# Design review: a minibinder against Cas8c/Csd1

The target was the type I-C CRISPR-associated protein Cas8c/Csd1 from Streptomyces, or possibly one domain of it.

Target sequence: MPLDDTRDTPGYVCGRIIAAYELIAAQAGQQLPPADLDLSATHPIYTIPRLRAGQVRQAIAHTRRQNPRGAARTEEYIADLVAKLDRFPERLDMKQRAEYVLGHAHQKVVGLPKGVASRSQTCWSTS

Starting binder sequence: QFYFLSEEEKEELYMRVLSKLKFKMANGELSEKQKEKATELLEEFIDNDLDDEVFEELKDIVNN

Co-folded model of the target and the binder:
Amino acid sequence: MPLDDTRDTPGYVCGRIIAAYELIAAQAGQQLPPADLDLSATHPIYTIPRLRAGQVRQAIAHTRRQNPRGAARTEEYIADLVAKLDRFPERLDMKQRAEYVLGHAHQKVVGLPKGVASRSQTCWSTS
Amino acid sequence: QFYFLSEEEKEELYMRVLSKLKFKMANGELSEKQKEKATELLEEFIDNDLDDEVFEELKDIVNN
């Protein structure tokens, strides 16, 4: 399950971005709209900026109230992911959609970097 | 049924299977061995121009 941080292909990076957005929203007790998640797999140019400006921004603002350093690191991590792209693809072709699945799964399993959205040990004890 | 599908119908089938695979991989519905195999198959699928046999193995993971 190795996340490959050197893999800059558009589909892979888009998948990572969406997984990171889902994780950020979840930390604020929110879910991204399923329709936007489905559309992000095919037309990232429309969905990724919209989610960032809307629900993800709001989730980061929520996190900032409790953990301002974590929110800043979250914004930096997103910016670093986005910087891997010259532009958001208007459409993902089938190979890029397969890469999207890989990037999404790798990021989801690894989670966000340590310190981005630090939580108490409570999560460790519930499993 | 695969052999009578138009190119558009094939693409729709691919998208459906890839969407299910994304869900299962992300939500812990696959064993570690299945995740490892799915990753290898996705890489082969990407590298080998949407090979039909690779796709069938991906479908098997999604349906089992």
């Amino acid at each position: 399950m190795p996340l490959d941080d050197t893999r800059d292909t558009p589909g892979y990076v888009c998948g990572r971005i969406i997984a990171a957005y889902e994780l950020i929203a979840a930390q604020a007790g929110q879910q991204l709209p399923p329709a936007d998640l489905d559309l992000s797999a095919t037309h990232p140019i429309y969905t990724i900026p919209r989610l960032r400006a809307g629900q993800v921004r709001q989730a980061i603002a929520h996190t900032r109230r409790q953990n301002p350093r974590g929110a800043a690191r979250t914004e930096e991590y997103i910016a670093d992911l986005v910087a891997k792209l010259d532009r958001f693809p208007e459409r993902l072709d089938m190979k890029q959609r397969a890469e999207y699945v890989l990037g999404h799964a790798h990021q989801k399993v690894v989670g966000l970097p340590k310190g981005v959205a630090s939580r108490s040990q409570t999560c460790w004890s519930t499993s | 049924q695969f052999y009578f599908l138009s190119e558009e119908e094939k693409e729709e089938l691919y998208m459906r299977v890839l969407s299910k695979l994304k869900f299962k991989m992300a939500n812990g519905e696959l064993s570690e061995k299945q995740k490892e195999k799915a990753t290898e198959l996705l890489e082969e699928f990407i590298d080998n121009d949407l090979d039909d046999e690779v796709f069938e193995e991906l479908k098997d993971i999604v349906n089992n």

Nothing here was measured; every structure and outcome is a computed prediction.

## Trial 1: L42I

Variant L42I, modelled against the target, showed essentially no change in affinity. In binder helix 2, L42 lay against target A98, V101 and L102. Isoleucine kept A98 and L102 but lost V101, suggesting that a similarly sized hydrophobic side chain could serve without that contact. The starting design remained the baseline.

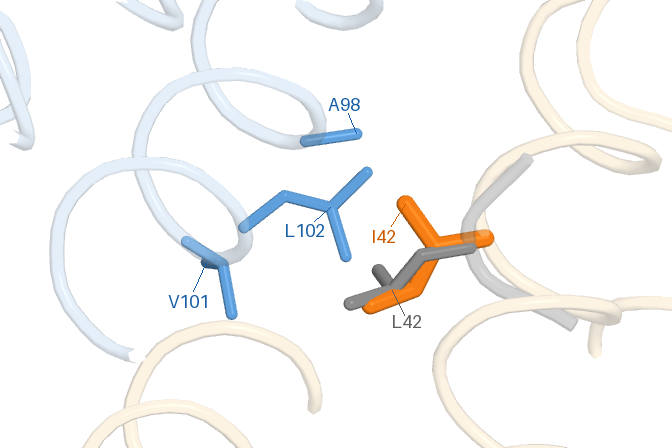
L42I beside target A98, V101 and L102, with the old side chain in gray, the new one in orange and target residues in blue. Throughout, dashed lines are the polar contacts of just the one model drawn; some don't hold up in repeat predictions, and the text doesn't count them.

## Trial 2: K22V

The prediction for K22V was a setback. From binder helix 1, K22 stretched across target Y100, V101 and H104, whereas valine reached only the last two. Lysine's long hydrocarbon stem can supply packing, and reach may have mattered more here than added hydrophobicity. The substitution was dropped.

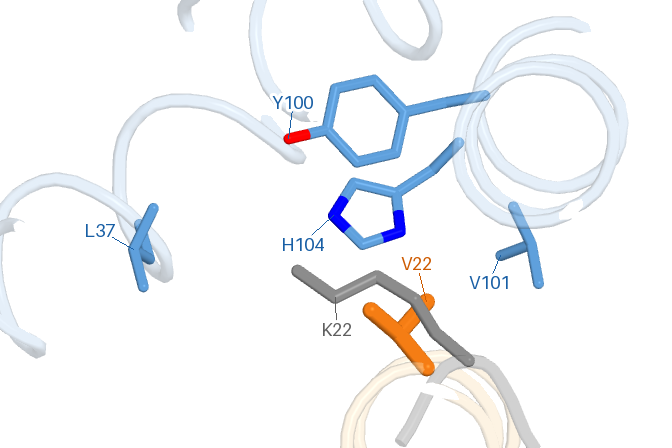
K22V with target Y100, V101 and H104.

## Trial 3: E43H and L50M

For the E43H and L50M variant, binding was expected to be weaker than the baseline's. In binder helix 2, H43 kept target L102 and met M1, but lost the salt bridge E43 had made with target R7. In the following binder loop, M50 added target K95 to the existing M94 contact. K95 also gained a contact with binder I46 and lost its salt bridge with binder D49. The missing charge pairs probably outweighed the new packing, though neither substitution was tested alone. Neither was kept.

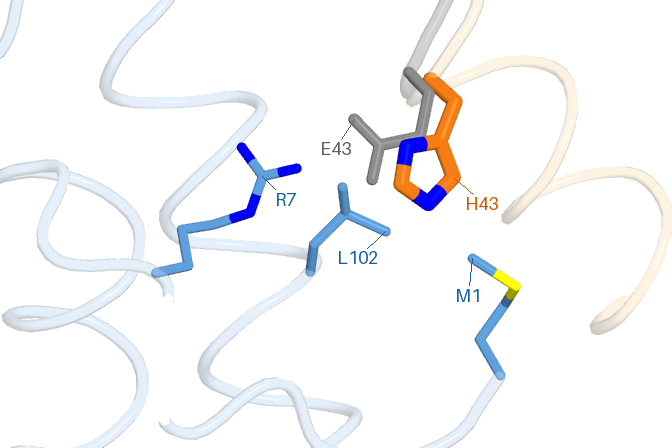
E43H with target M1, R7 and L102.

## Trial 4: E11Y, L21I and E32F

The variant combining E11Y, L21I and E32F showed a large loss in predicted affinity. In binder helix 1, E11 had touched target M94 and L21 had touched V101, while E32 in helix 2 had no consistent partner. The variant could not be placed reliably on the target, so contacts could not explain the loss. The baseline stood.

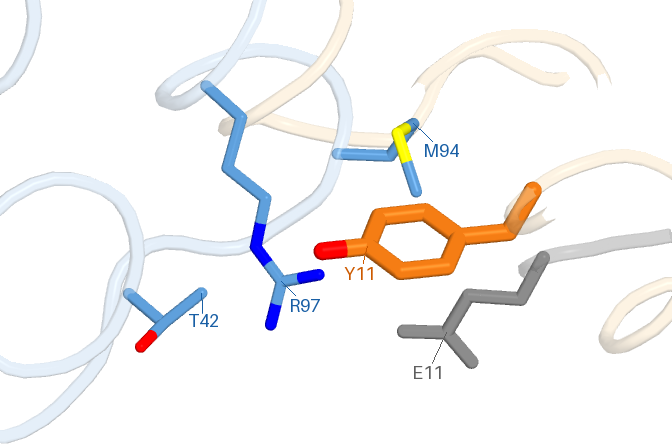
E11Y laid onto the earlier design's pose, near target T42, M94 and R97.

## Trial 5: A26S and T39F

In summary, A26S with T39F was a predicted improvement. In binder helix 2, T39 had contacted only target L102, while the larger phenylalanine ring covered L102, A105 and H106. In helix 1, A26 had rested on target K108, and serine only grazed H104 and K108. Binder I46 also picked up target K95. Broader aromatic packing was one possible explanation, but this trial did not separate the substitutions. Both entered the baseline.

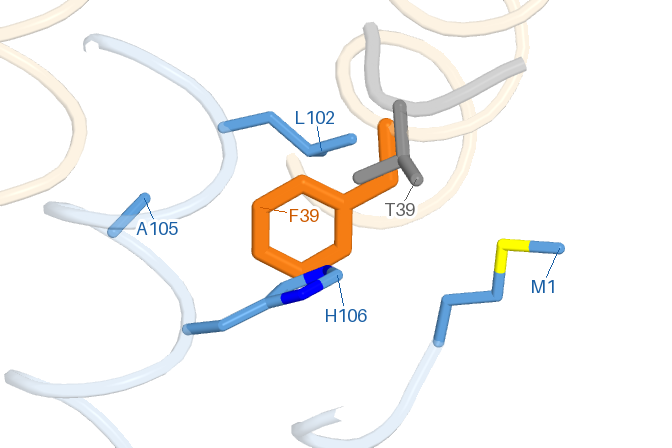
T39F with target L102, A105 and H106.

## Trial 6: L42P

For L42P, binding was expected to be far weaker than the baseline's. Binder L42 had been touching target L102, and the proline variant had no dependable bound arrangement. Proline lacks the backbone hydrogen used in helical hydrogen bonding, so it probably distorted helix 2, which the tolerated isoleucine would not have done. Leucine stayed.

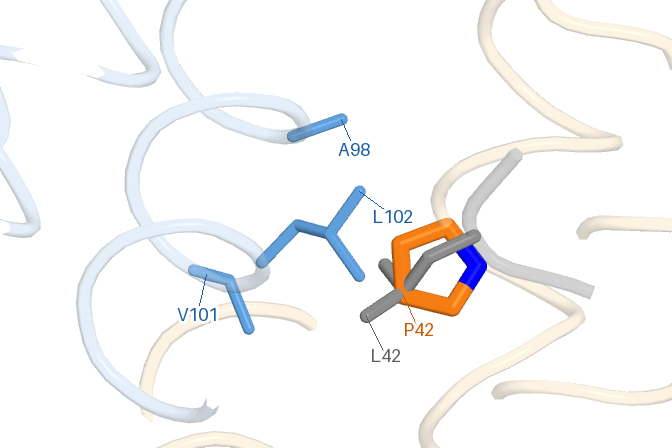
L42P with target A98, V101 and L102.

## Trial 7: I46Y

Variant I46Y, modelled against the target, showed a large loss in affinity. In binder helix 2, I46 sat against target K95, A98 and E99. Tyrosine retained the two charged neighbours but lost A98, so its long ring may have fitted poorly over that small alanine. The substitution was discarded.

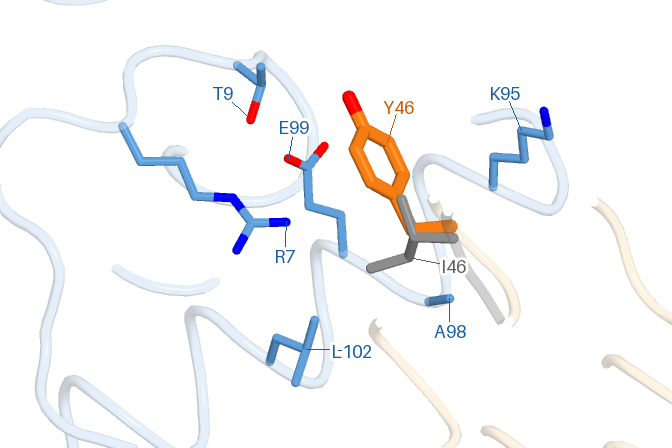
I46Y with target K95, A98 and E99.

## Trial 8: E11K and L18R

The prediction for E11K with L18R was a major setback. Both sites lay in binder helix 1. In this baseline, E11 formed salt bridges with target R91 and R97 and touched M94, while L18 nestled against R97, A98 and V101. No trustworthy complex emerged for the variant. Adding positive charge near the target's arginines, or burying it in place of leucine, could each have been responsible. Neither substitution went forward.

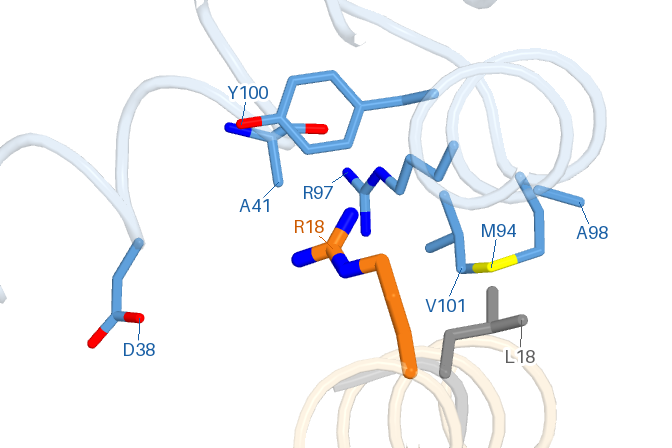
L18R laid onto the earlier design's pose, among target M94, R97, A98 and V101.

## Trial 9: M15G

For M15G, binding was expected to be stronger than the baseline's. M15 in binder helix 1 had leaned on target M94 and R97, which glycine only brushed. Lost packing did not itself explain a gain, especially as glycine usually destabilizes helices. One inference was that a bulky side chain crowded this spot. G15 joined the baseline.

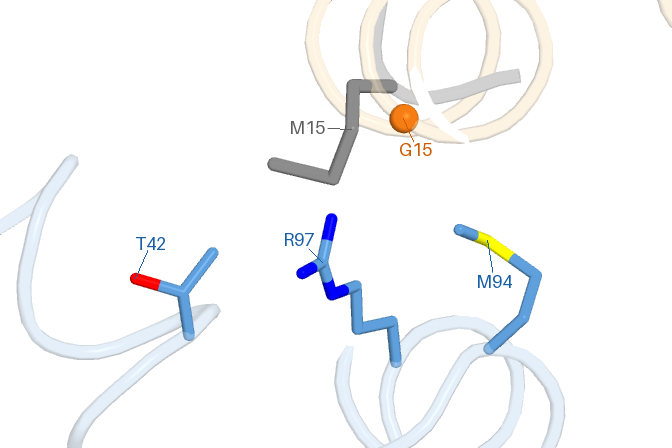
M15G with target T42, M94 and R97.

## Trial 10: F39T

The reversion F39T showed about the same computed affinity as the baseline. Binder F39 had spanned target M1, L102, A105 and H106. Threonine held only L102, while binder K22 gained a hydrogen bond to target Y100. That bond may have compensated, or the ring may have contributed less than its contacts suggested, so the gain in trial 5 could not safely be assigned to it. The baseline kept F39.

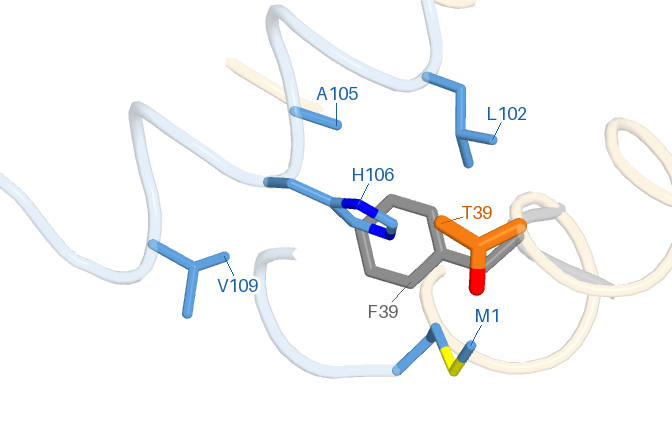
F39T with target M1, L102, A105 and H106.

## Trial 11: F39K and F55M

In summary, F39K with F55M was a severe predicted setback. Binder F39 had covered the patch around target L102 and A105, while F55 in helix 3 made no lasting target contact. The variant's position on the target was uncertain. A charge on that largely nonpolar patch may have been costly, or replacing F55 may have disturbed the binder's fold. Both substitutions were dropped.

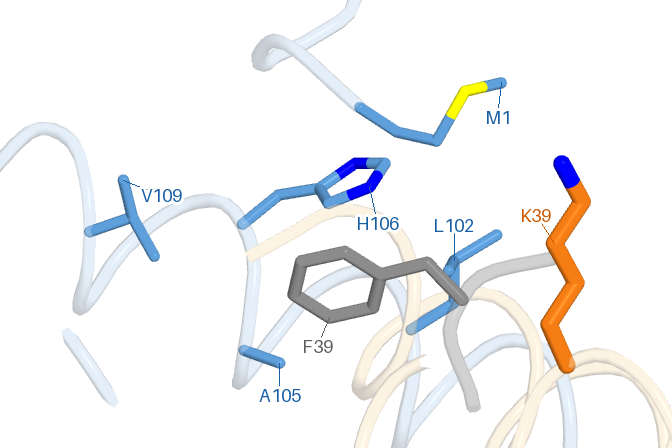
F39K laid onto the earlier design's pose, beside target L102, A105 and H106.

## Trial 12: E11D, Y14M and K22H

For the E11D, Y14M and K22H variant, binding was expected to be stronger than the baseline's. All three sites lay in binder helix 1. The shorter D11 gave up a salt bridge with target R91 and scarcely reached M94. M14 kept tyrosine's contact with target M94, and H22 kept lysine's with Y100, V101 and H104.

Elsewhere, binder S19 and the G15 backbone gained hydrogen bonds to target R97, and binder L18 reached M94. Binder I46 lost target K95, and L50 lost both M94 and K95. The shorter or slimmer side chains may have let helix 1 settle against R97, though none could be credited individually. All three were carried forward.

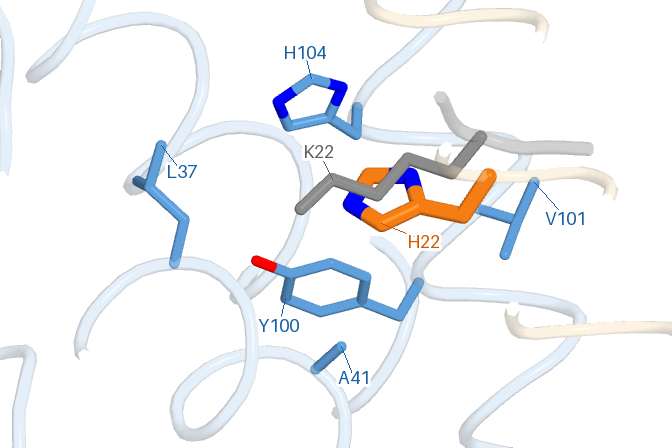
K22H with target Y100, V101 and H104.

## Trial 13: F39L and L42W

The F39L and L42W variant, modelled against the target, showed a large loss in affinity. On neighbouring turns of binder helix 2, F39 had covered target L102, A105 and H106, and L42 had covered A98, V101 and L102. The variant yielded no reliable binding geometry. Since position 39 had tolerated the smaller threonine, crowding by tryptophan seemed the likelier cause, but it was not isolated. The baseline was unchanged.

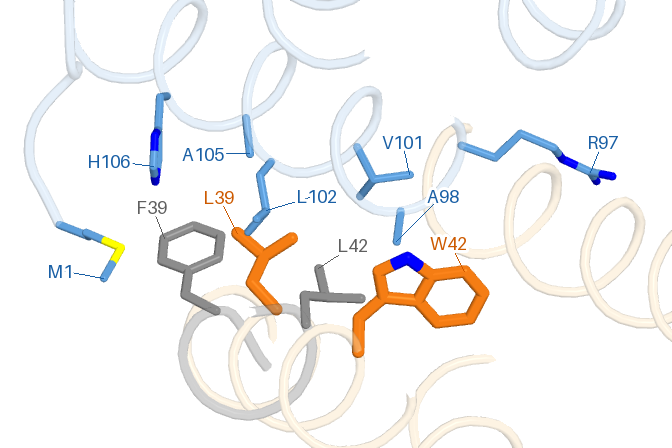
F39L and L42W with target A98, V101, L102, A105 and H106.

## Trial 14: D11F and M25Y

The prediction for D11F with M25Y was a major setback. Both positions in binder helix 1 had only skimmed the target, D11 at M94 and M25 at V101 and A105. F11 now lay against target R91, D93 and M94, while Y25 met H104 and A105 and hydrogen-bonded to the A105 backbone. Binder L42, however, lost target A98. The added contacts did not explain the result, though the rings may have shifted the central packing. Neither was retained.

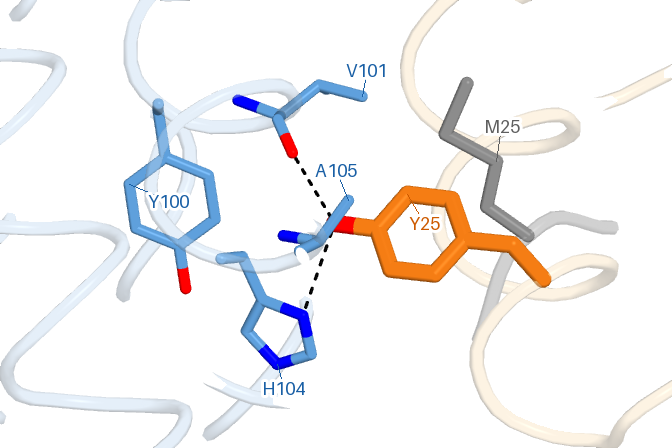
M25Y with target V101, H104 and A105.

## Trial 15: M14I, S26Y and F45Y

For M14I, S26Y and F45Y together, binding was expected to be far weaker than the baseline's. In binder helix 1, I14 still touched target M94, and Y26 rested on target E22 and K108, where serine had made only glancing contacts. In helix 2, F45 had covered target M94, K95 and A98, but Y45 kept only A98, which binder L42 lost. The added hydroxyl at position 45 may have been poorly accommodated, although the other substitutions could have contributed. All three were discarded.

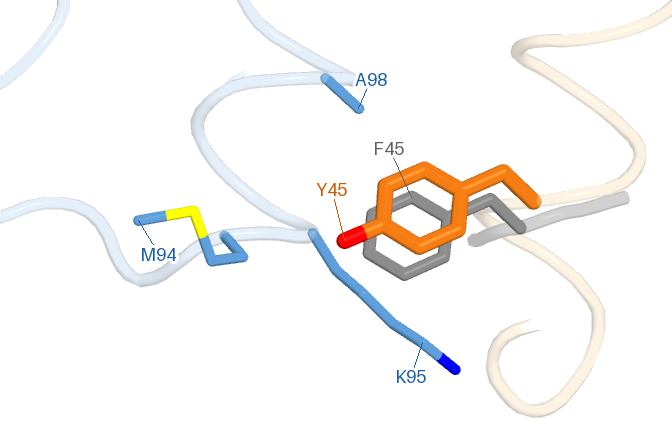
F45Y with target M94, K95 and A98.

## Trial 16: G15M, H22K and D52P

The variant carrying G15M, H22K and D52P showed a loss in predicted affinity. Binder M15 again lay against target M94 and R97, but the hydrogen bonds to R97 from its backbone and from binder S19 disappeared. K22 matched histidine's contacts, and position 52 in helix 3 still had no regular target partner. Binder L21 gained target V101, and I46 gained L102. The result fitted crowding at position 15, though the lysine or a proline in a helix could also have hurt. The baseline held.

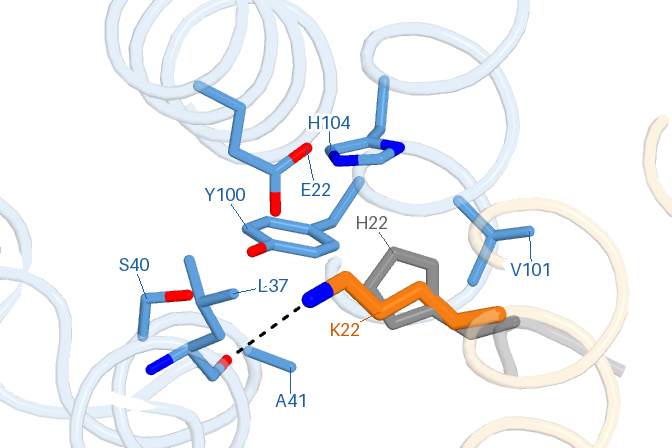
H22K with target Y100, V101 and H104.

## Trial 17: G15Y

In summary, G15Y was a predicted setback. Tyrosine in binder helix 1 pressed against target M94 and R97, replacing glycine's backbone hydrogen bond to R97. Together with the methionine results, this single substitution suggested that close backbone approach was worth more here than side-chain packing. Glycine stayed.

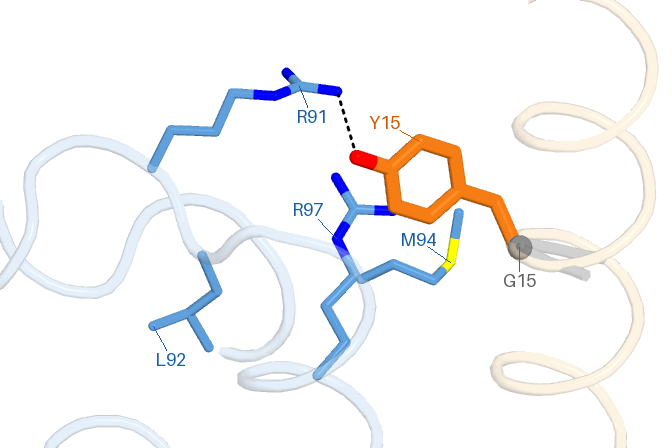
G15Y with target R91, M94 and R97.

## The best design and what the target favors

The best design came from trial 12 and was predicted to bind far better than the start, with a confidently modelled interface. It carried E11D, Y14M, M15G, K22H, A26S and T39F.

Final binder sequence: QFYFLSEEEKDELMGRVLSKLHFKMSNGELSEKQKEKAFELLEEFIDNDLDDEVFEELKDIVNN

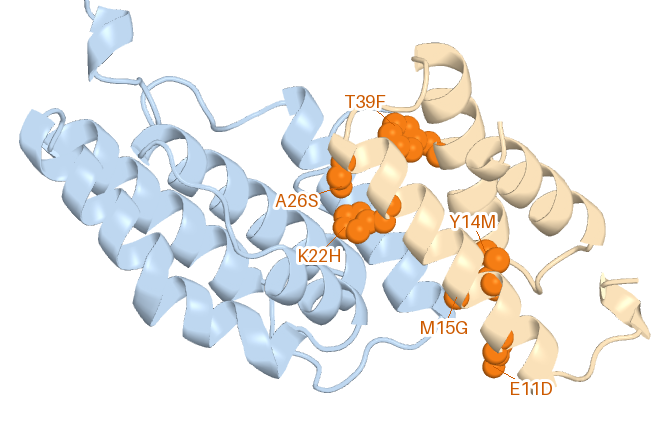
The whole final complex, with the target in pale blue, the binder in pale orange and side chains that differ from the start as orange spheres.

The predictions favored two binder helices lying along the target's helical stretch from M94 to H106. Hydrophobic binder residues M14, L18, L42, F45 and I46 covered target M94, A98, V101 and L102. Position 42 accepted leucine or isoleucine, and position 46 did much better with isoleucine than tyrosine. Position 39 accepted phenylalanine or threonine, while position 22 appeared to need enough length to reach target Y100, as histidine and lysine had.

Around that core, the predictions favored glycine at binder position 15, whose backbone joined S19 in hydrogen bonding to target R97. The best design also paired an acidic E43 with target R7, and the N48 backbone with target K95.

The clearest things to avoid were bulk at binder position 15, proline at 42 and tyrosine at 46. Combined substitutions also argued, less directly, against positive charge at 11, 18 and 39, and against new or larger aromatic side chains at 11, 25, 26, 42 and 45. Overall, the predictions favored preserving the fit over target A98 and leaving room at R97 above simply adding contacts.